# Side-chain swaps in a nanobody against a Flavobacteriia glyoxalase

Target, glyoxalase from Flavobacteriia bacterium: MRKEDKLLGLREEILTKKSEQTPIEQFQNSTIRPILKYQHSILIVFFSSNVHVQYIVSANFSSLKKQNQLKLFVSKQLAFRAQLLGIVTGLFTDAEFEFYLSEKVNLDKRIANMILERFYSTLV

Starting nanobody, numbered sequentially along the chain: QVQLQESGGGLVQAGGSLRLSCAASGSISSDAVMGWYRQAPGKQREFVAISYRSLTVYAGSVKGRFTISRDNAKNTVYLQMNSLEPEDTAVYYCNVLSEEGGYWGQGTQVTVSA

Backbone model:
Amino acid sequence: MRKEDKLLGLREEILTKKSEQTPIEQFQNSTIRPILKYQHSILIVFFSSNVHVQYIVSANFSSLKKQNQLKLFVSKQLAFRAQLLGIVTGLFTDAEFEFYLSEKVNLDKRIANMILERFYSTLV
Amino acid sequence: QVQLQESGGGLVQAGGSLRLSCAASGSISSDAVMGWYRQAPGKQREFVAISYRSLTVYAGSVKGRFTISRDNAKNTVYLQMNSLEPEDTAVYYCNVLSEEGGYWGQGTQVTVSA
Repeated sequence: MRKEDKLLGLREEILTKKSEQTPIEQFQNSTIRPILKYQHSILIVFFSSNVHVQYIVSANFSSLKKQNQLKLFVSKQLAFRAQLLGIVTGLFTDAEFEFYLSEKVNLDKRIANMILERFYSTLV
Repeated sequence: QVQLQESGGGLVQAGGSLRLSCAASGSISSDAVMGWYRQAPGKQREFVAISYRSLTVYAGSVKGRFTISRDNAKNTVYLQMNSLEPEDTAVYYCNVLSEEGGYWGQGTQVTVSA
């Protein structure tokens, strides 16, 4: 079985409204979201194992303040951010990775924000 | 609101074993993250073990010696601690993360004598 077939076989298709999407939005919905769903447990545990994330989530803060503090943490902690991105980008096919590199600055931001949103909706 | 109560701590000689339990006062989602942390005197609270869905993970210092398990029907998480070392001495805290936020227990003291 080819590498591409193995990678695509891990994912569930997520139904989206595709007719009004930019190329980046199409990539987000057809590639990133299915990978996030597949990697969900690893992402949650990776966040949860970090003591500073635990201090933020367990603090007597509003949900909004927790979210803002988590976003700030991910933006400032470059090694942690790179590891989060790698959990997703490591599952791209060669073609998907080519597209990712062509739009890297924008897609890094989107992937990081989508990971954060997934964590918020699950635990915050 | 969830309240957590740890039990099973105590004094044990190096090489010994203890089993910690953490009972929740209410129903906990099967999708909650449940785990154990510890805090030694003068140190920051640190990760020990986490259970989430089919995934269990351990801090490197305890892997192979400690085992986390959970019983969702009893709303309880366990930590089996084998081959204890003096460096394992700490207050052990149960932790639950759910969509409602994070909850900590009051802690149970584990002391490992040489």

All structures and outcomes here were computed, and none was tested experimentally.

## Step 1: E100G

The binder's E100, in CDR3, had no stable contact with the target. With this swap, predicted affinity rose, and the variant became the reference.

G100 grazed target K66, L123 and V124, while binder E99 lost its backbone hydrogen bond to target T122. Shedding an unpartnered charge or freeing the loop may have helped.

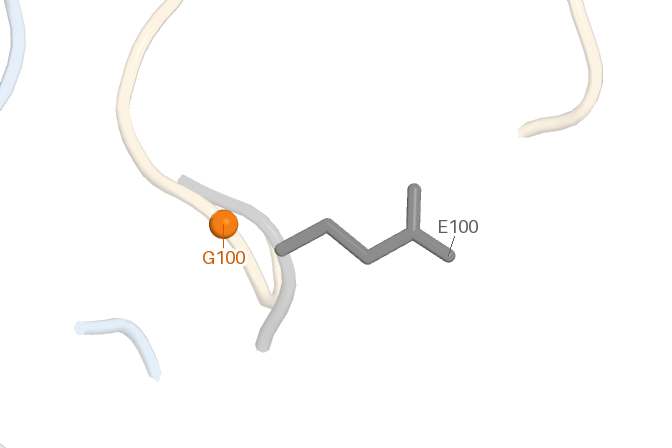
E100G, with the old side chain gray, the new one orange and no target residue (otherwise blue) near enough to draw. Throughout, dashed lines are the polar contacts of just the one model drawn; a bond that most other predictions lack is treated as absent in the text.

## Step 2: V57A and E99T

In CDR2, V57 packed against target V45; in CDR3, E99 brushed target T122 and L123. The variant was predicted to bind more strongly than the reference and replaced it.

A57 only grazed V45, and T99 kept the same light contacts. Less bulk or less charge could have helped, but the contacts did not explain the gain.

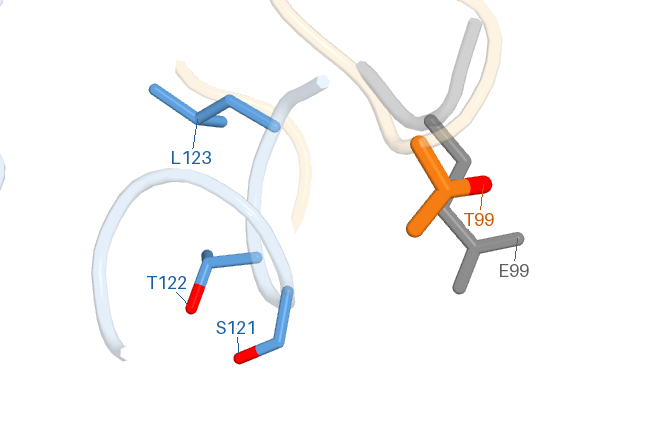
E99T beside target S121, T122 and L123.

## Step 3: L55I, S98T, T99E and G100D

L55 in CDR2 lay against target S41, I42 and V45. S98, T99 and G100 skimmed target L123, with T99 also near T122. Predicted binding worsened sharply, so the reference stayed.

I55 lost target I42, and D100 found no partner. Binder Y52 stopped packing on target H40, and binder G102 lost its backbone bond to target V57. Returning acids to CDR3 was one possible cause.

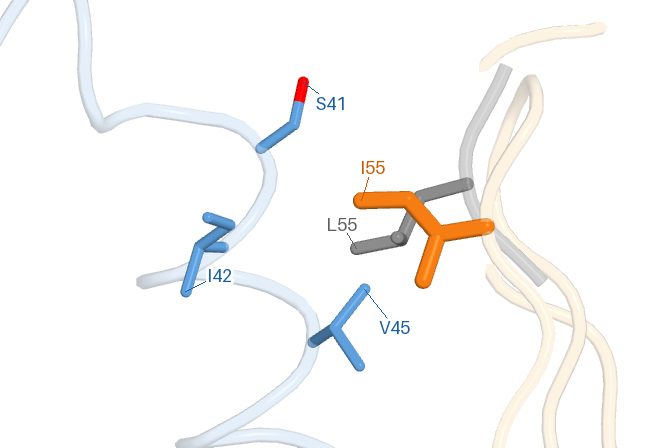
L55I beside target S41, I42 and V45.

## Step 4: A32S, I50L, L55M and T99S

A32 in CDR1 had no lasting contact. I50 in CDR2 packed against target V45, S48 and S49, L55 against S41, I42 and V45, and T99 brushed T122 and L123. This binder was a stronger predicted hit and became the reference.

L50 kept the same partners, M55 held I42 and V45, S99 grazed L123, and S32 remained unengaged. Binder V33 gained packing on target S48, and binder W104 on target Y55. Side chains without a branch next to the backbone may have seated CDR2 better, though no swap was isolated.

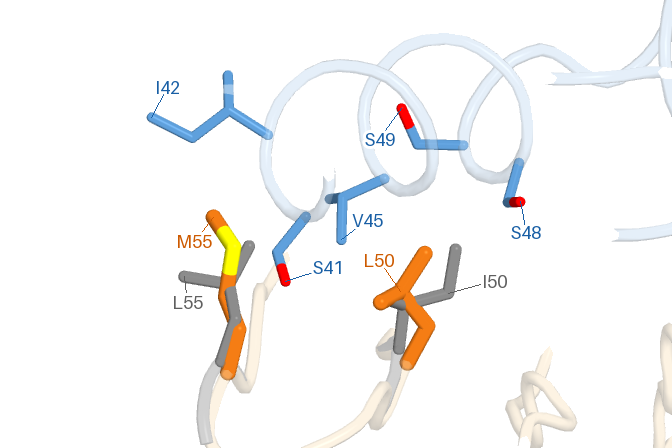
I50L and L55M beside target S41, I42, V45, S48 and S49.

## Step 5: L50Y, Y52N, G100Y and Y103V

L50 covered target V45, S48 and S49. Y52 in CDR2 hydrogen-bonded to target H40 and packed against H40, S41, I44 and V45. G100's backbone bonded to target K66, and Y103 grazed target S58. Predicted affinity fell steeply, and the swaps were dropped.

No reliable pose emerged. Losing the ring at 52 while crowding position 50 could have spoiled the fit against the target helix.

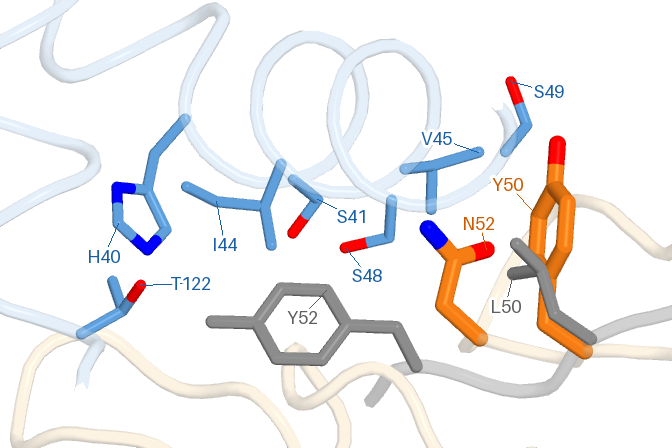
Y52N and L50Y with target H40, S41, I44, V45, S48, S49 and T122.

## Step 6: A57T

The binder's A57 made only glancing contact with target V45. The variant was predicted to bind less strongly than the reference, which stood.

T57 packed against V45, and several contacts appeared, including a hydrogen bond from binder Y37 to target Q54. However, binder G102 lost its backbone bond to target V57, and binder W104 left target Y55. The added bulk probably shifted the binder at a cost to the far side of the interface.

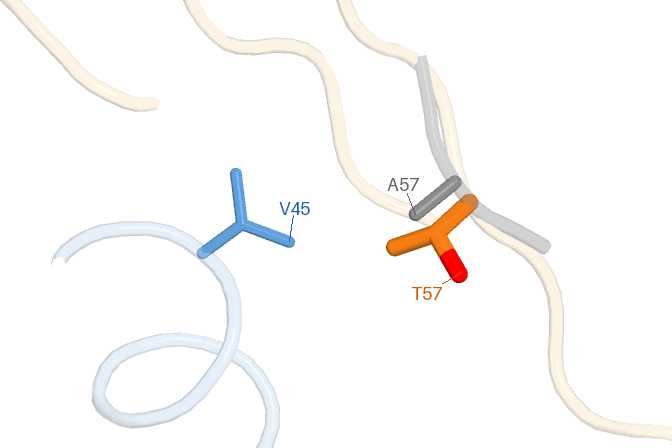
A57T beside target V45.

## Step 7: L50I, M55I, S98T and S99E

L50 rested on target V45, S48 and S49, and M55 on I42 and V45, while both serines skimmed target L123. Predicted binding worsened, and the reference was kept.

I50 retained only S48, although I55 added S41 and E99 brushed T122 and V124 as well. Binder V33, Y37 and W104 lost packing on target S48, Q54 and Y55, respectively. The stiffer isoleucines or the acid may have been responsible.

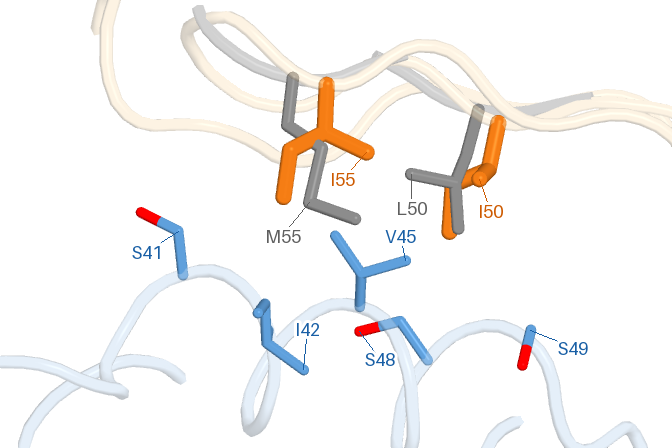
M55I and L50I beside target S41, I42, V45, S48 and S49.

## Step 8: S99Y and G102L

S99 grazed target L123, while G102 in CDR3 made backbone hydrogen bonds to target V57 and S58. This binder was a far weaker predicted hit and was set aside.

Y99 made only light contacts. L102 packed against target Q54 and S58 but lost both bonds, and binder Y37 traded its bond to the target S48 backbone for one to Q54. A side chain at 102 likely prevented the close approach that glycine allowed.

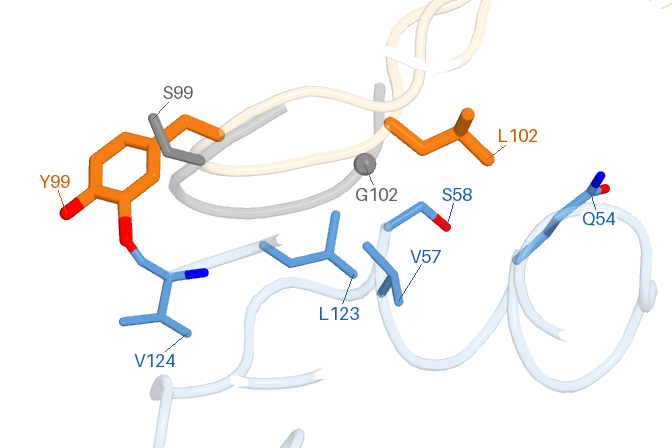
G102L and S99Y with target Q54, V57, S58, L123 and V124.

## Step 9: D31L, Y52H, L97R and S98Q

D31 in CDR1 brushed target H40, T122 and L123, and S98 brushed L123. Y52 bonded to H40 and covered the helix beside it, while L97 in CDR3 nestled against target V57, F119 and L123. Predicted affinity dropped steeply, leaving the reference unchanged.

The variant had no dependable placement. Arginine would have brought charge into a hydrophobic patch, and histidine offered less surface than tyrosine; either could have mattered.

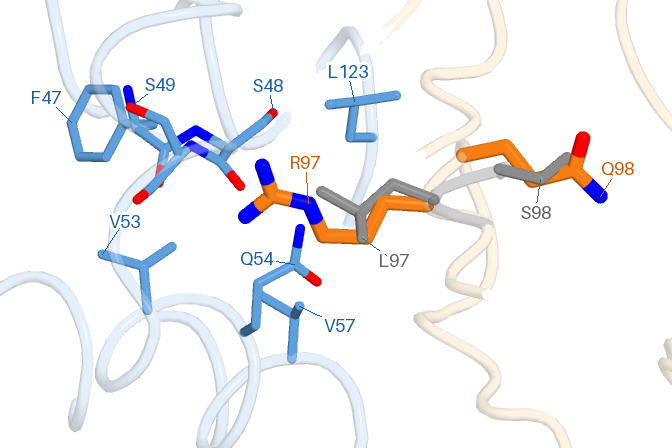
L97R and S98Q laid onto the earlier pose, with target F47, S48, S49, V53, Q54, V57 and L123.

## Step 10: R53K

R53 in CDR2 hydrogen-bonded to target H40. The variant was predicted to bind less strongly than the reference and was not kept.

K53 merely grazed target H40 and S41. Since the charge was preserved, arginine's reach and hydrogen-bonding geometry were probably what counted.

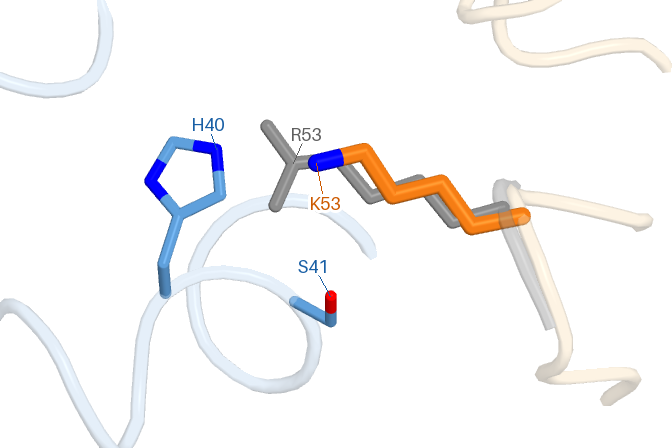
R53K beside target H40 and S41.

## Step 11: V33K and G102H

V33 in CDR1 packed against target S48, and G102's backbone bonded to target V57 and S58. Predicted binding worsened greatly, so the reference remained.

No convincing pose was found. Both swaps put larger polar groups where space was probably tight, and their effects could not be separated.

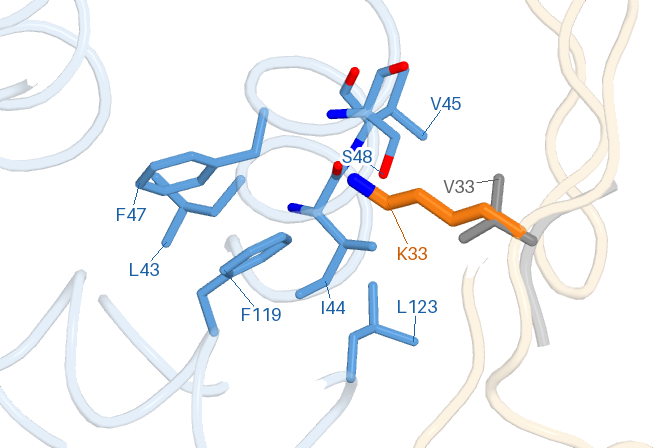
V33K laid onto the earlier pose, with target residues including I44, V45, S48, F119 and L123.

## Step 12: Y52D

The binder's Y52 bonded to target H40 and spread over H40, S41, I44 and V45. The variant was a much weaker predicted hit and was discarded.

This single swap left no reliable pose. A short, charged aspartate presumably could not cover I44 and V45, which pointed to the aromatic ring as an anchor.

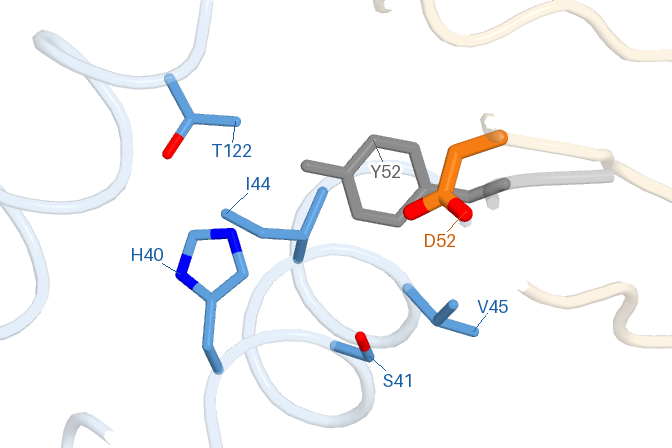
Y52D with target H40, S41, I44, V45 and T122.

## Step 13: R53Y and L97G

R53 bonded to target H40, and L97 filled the patch formed by target V57, F119 and L123. Predicted affinity fell sharply, and the reference stood.

The binder could not be placed with confidence. Glycine would have left the patch empty, probably compounding the loss of the arginine.

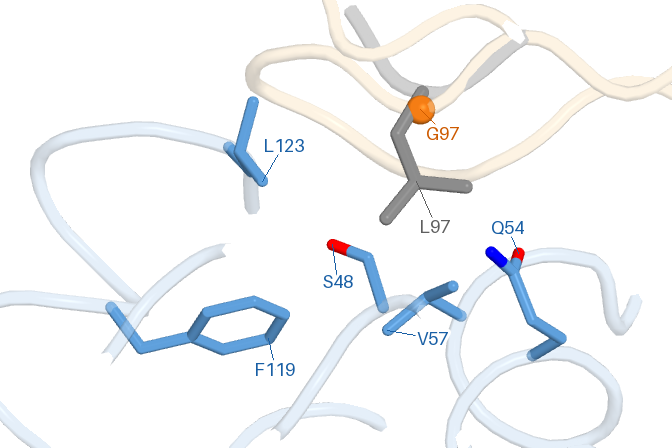
L97G laid onto the earlier pose, with target S48, Q54, V57, F119 and L123.

## Step 14: S30D, L50I, M55I and A57V

S30 in CDR1 had no stable contact. L50, M55 and, lightly, A57 all met target V45, with L50 also on S48 and S49 and M55 on I42. The variant was predicted to bind far less strongly than the reference and was dropped.

D30 remained unengaged. I50 kept its partners, I55 added S41, and the binder's V57 packed against V45, yet binder V33 and W104 lost target S48 and Y55. Three β-branched side chains around V45 may have pushed the binder out of its seat.

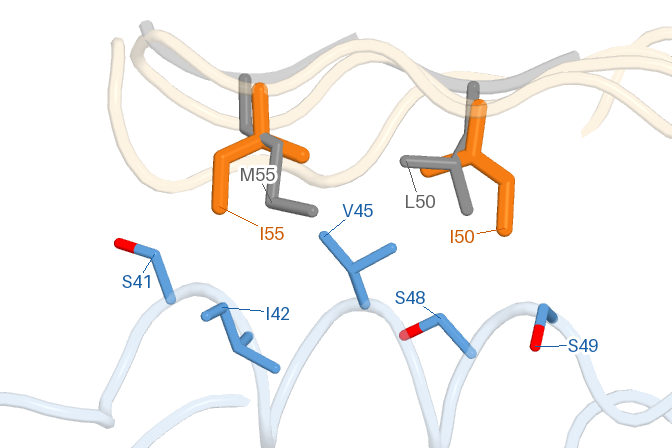
L50I and M55I beside target S41, I42, V45, S48 and S49.

## Step 15: S98T and S99T

Both CDR3 serines lightly touched target L123. Predicted binding held about level, and the reference was retained.

The threonines also skimmed L123, T99 brushed V124, and binder G100 gained a backbone bond to L123. These edge positions seemed to tolerate either small polar residue, making S98T an unlikely cause of the earlier losses.

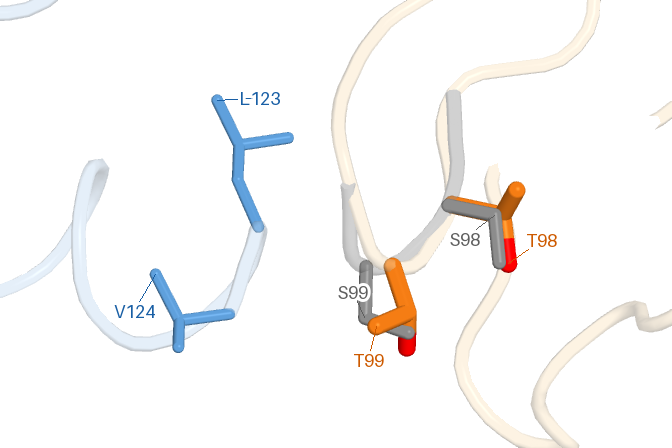
S99T and S98T beside target L123 and V124.

## Step 16: L50I, Y52H, L97K and S98Q

L50 and Y52 together covered the target helix from H40 to S49. L97 sat against target V57, F119 and L123, and S98 grazed L123. This binder was a far weaker predicted hit and was not adopted.

No trustworthy pose formed. As in step 9, a smaller ring at 52 and a charge at 97 probably undermined two packing sites at once.

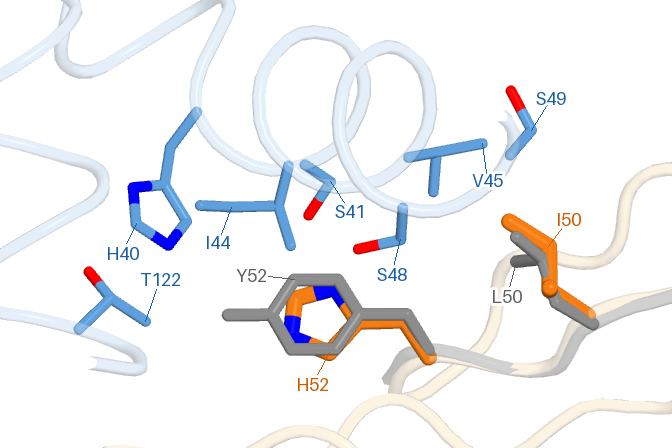
Y52H and L50I laid onto the earlier pose, with target H40, S41, I44, V45, S48, S49 and T122.

## Step 17: G102K and Y103W

G102's backbone bonded to target V57 and S58, and Y103 brushed S58. Predicted affinity fell heavily, so the reference stayed.

The binder took a different pose, with K102 forming a salt bridge to target E98 and W103 making no lasting contact. Lysine likely did not fit the original site, and the new charge pair apparently did not compensate.

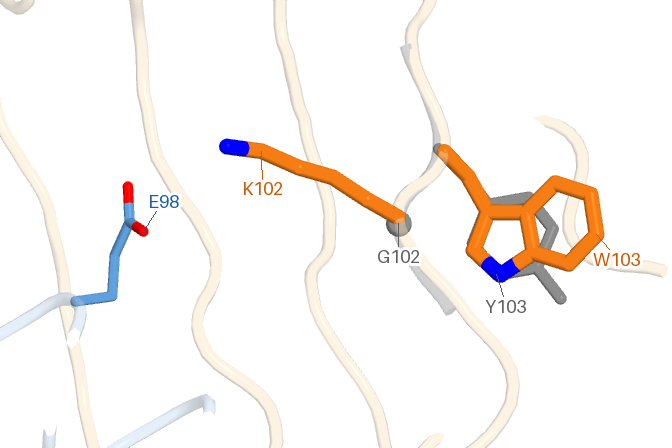
G102K and Y103W with target E98, the old binder laid onto the new pose.

## Step 18: Y52F and S98Y

Y52 bonded to target H40 and packed against H40, S41, I44 and V45, while S98 grazed target L123. The variant was predicted to bind less strongly than the reference and was not kept.

F52 preserved the packing but lacked the hydroxyl for the H40 bond, and Y98 only brushed target T122, L123 and V124. The ring seemed enough to hold the pose; the missing bond or the bulk at 98 may have caused the decline.

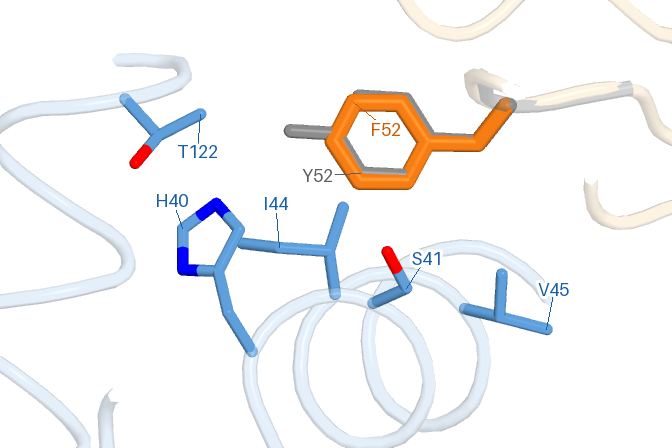
Y52F with target H40, S41, I44, V45 and T122.

## The best design and what the target favored

The step 4 design, carrying A32S, I50L, L55M, V57A, E99S and E100G, was the best overall. It had a confidently modelled interface and far stronger predicted binding than the start.

Final sequence: QVQLQESGGGLVQAGGSLRLSCAASGSISSDSVMGWYRQAPGKQREFVALSYRSMTAYAGSVKGRFTISRDNAKNTVYLQMNSLEPEDTAVYYCNVLSSGGGYWGQGTQVTVSA

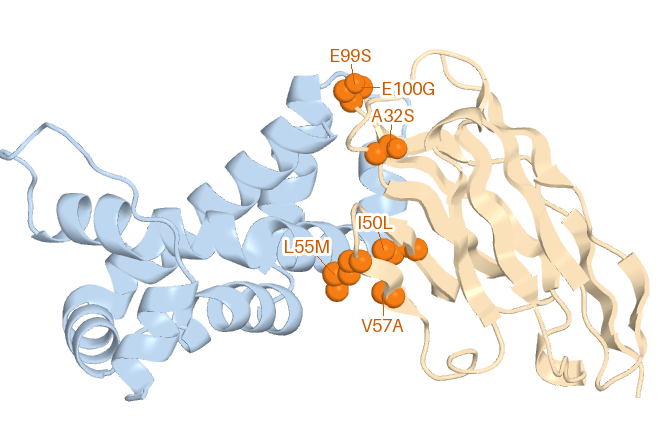
The final complex, with the target pale blue, the binder pale orange and side chains that differ from the start as orange spheres.

Along the target helix from H40 to S49, the predictions favored tyrosine at binder position 52 for packing and hydrogen bonding, and arginine at 53 for a further bond to H40. Around target V45, they favored alanine at 57, with leucine at 50 and methionine at 55, though those two were only tested alongside other swaps.

In CDR3, the preferred residues were a hydrophobic leucine at 97 against target V57, F119 and L123, small neutral residues at 98 and 99, and glycines at 100 and 102, whose backbones bonded to target K66, V57 and S58. Binder V33 packed against target S48. Y37, F47, N95 and W104 supplied the remaining contacts between target S48 and S58 and were never varied.

The predictions argued against losing the large ring at 52, adding bulk at 57 or 102, and crowding V45 with β-branched residues. Designs with a charge at 33 or 97, glycine at 97, or acids at 99 and 100 also fared worse, though mostly in combinations. Extra local packing often came with weaker predicted binding when contacts elsewhere were lost.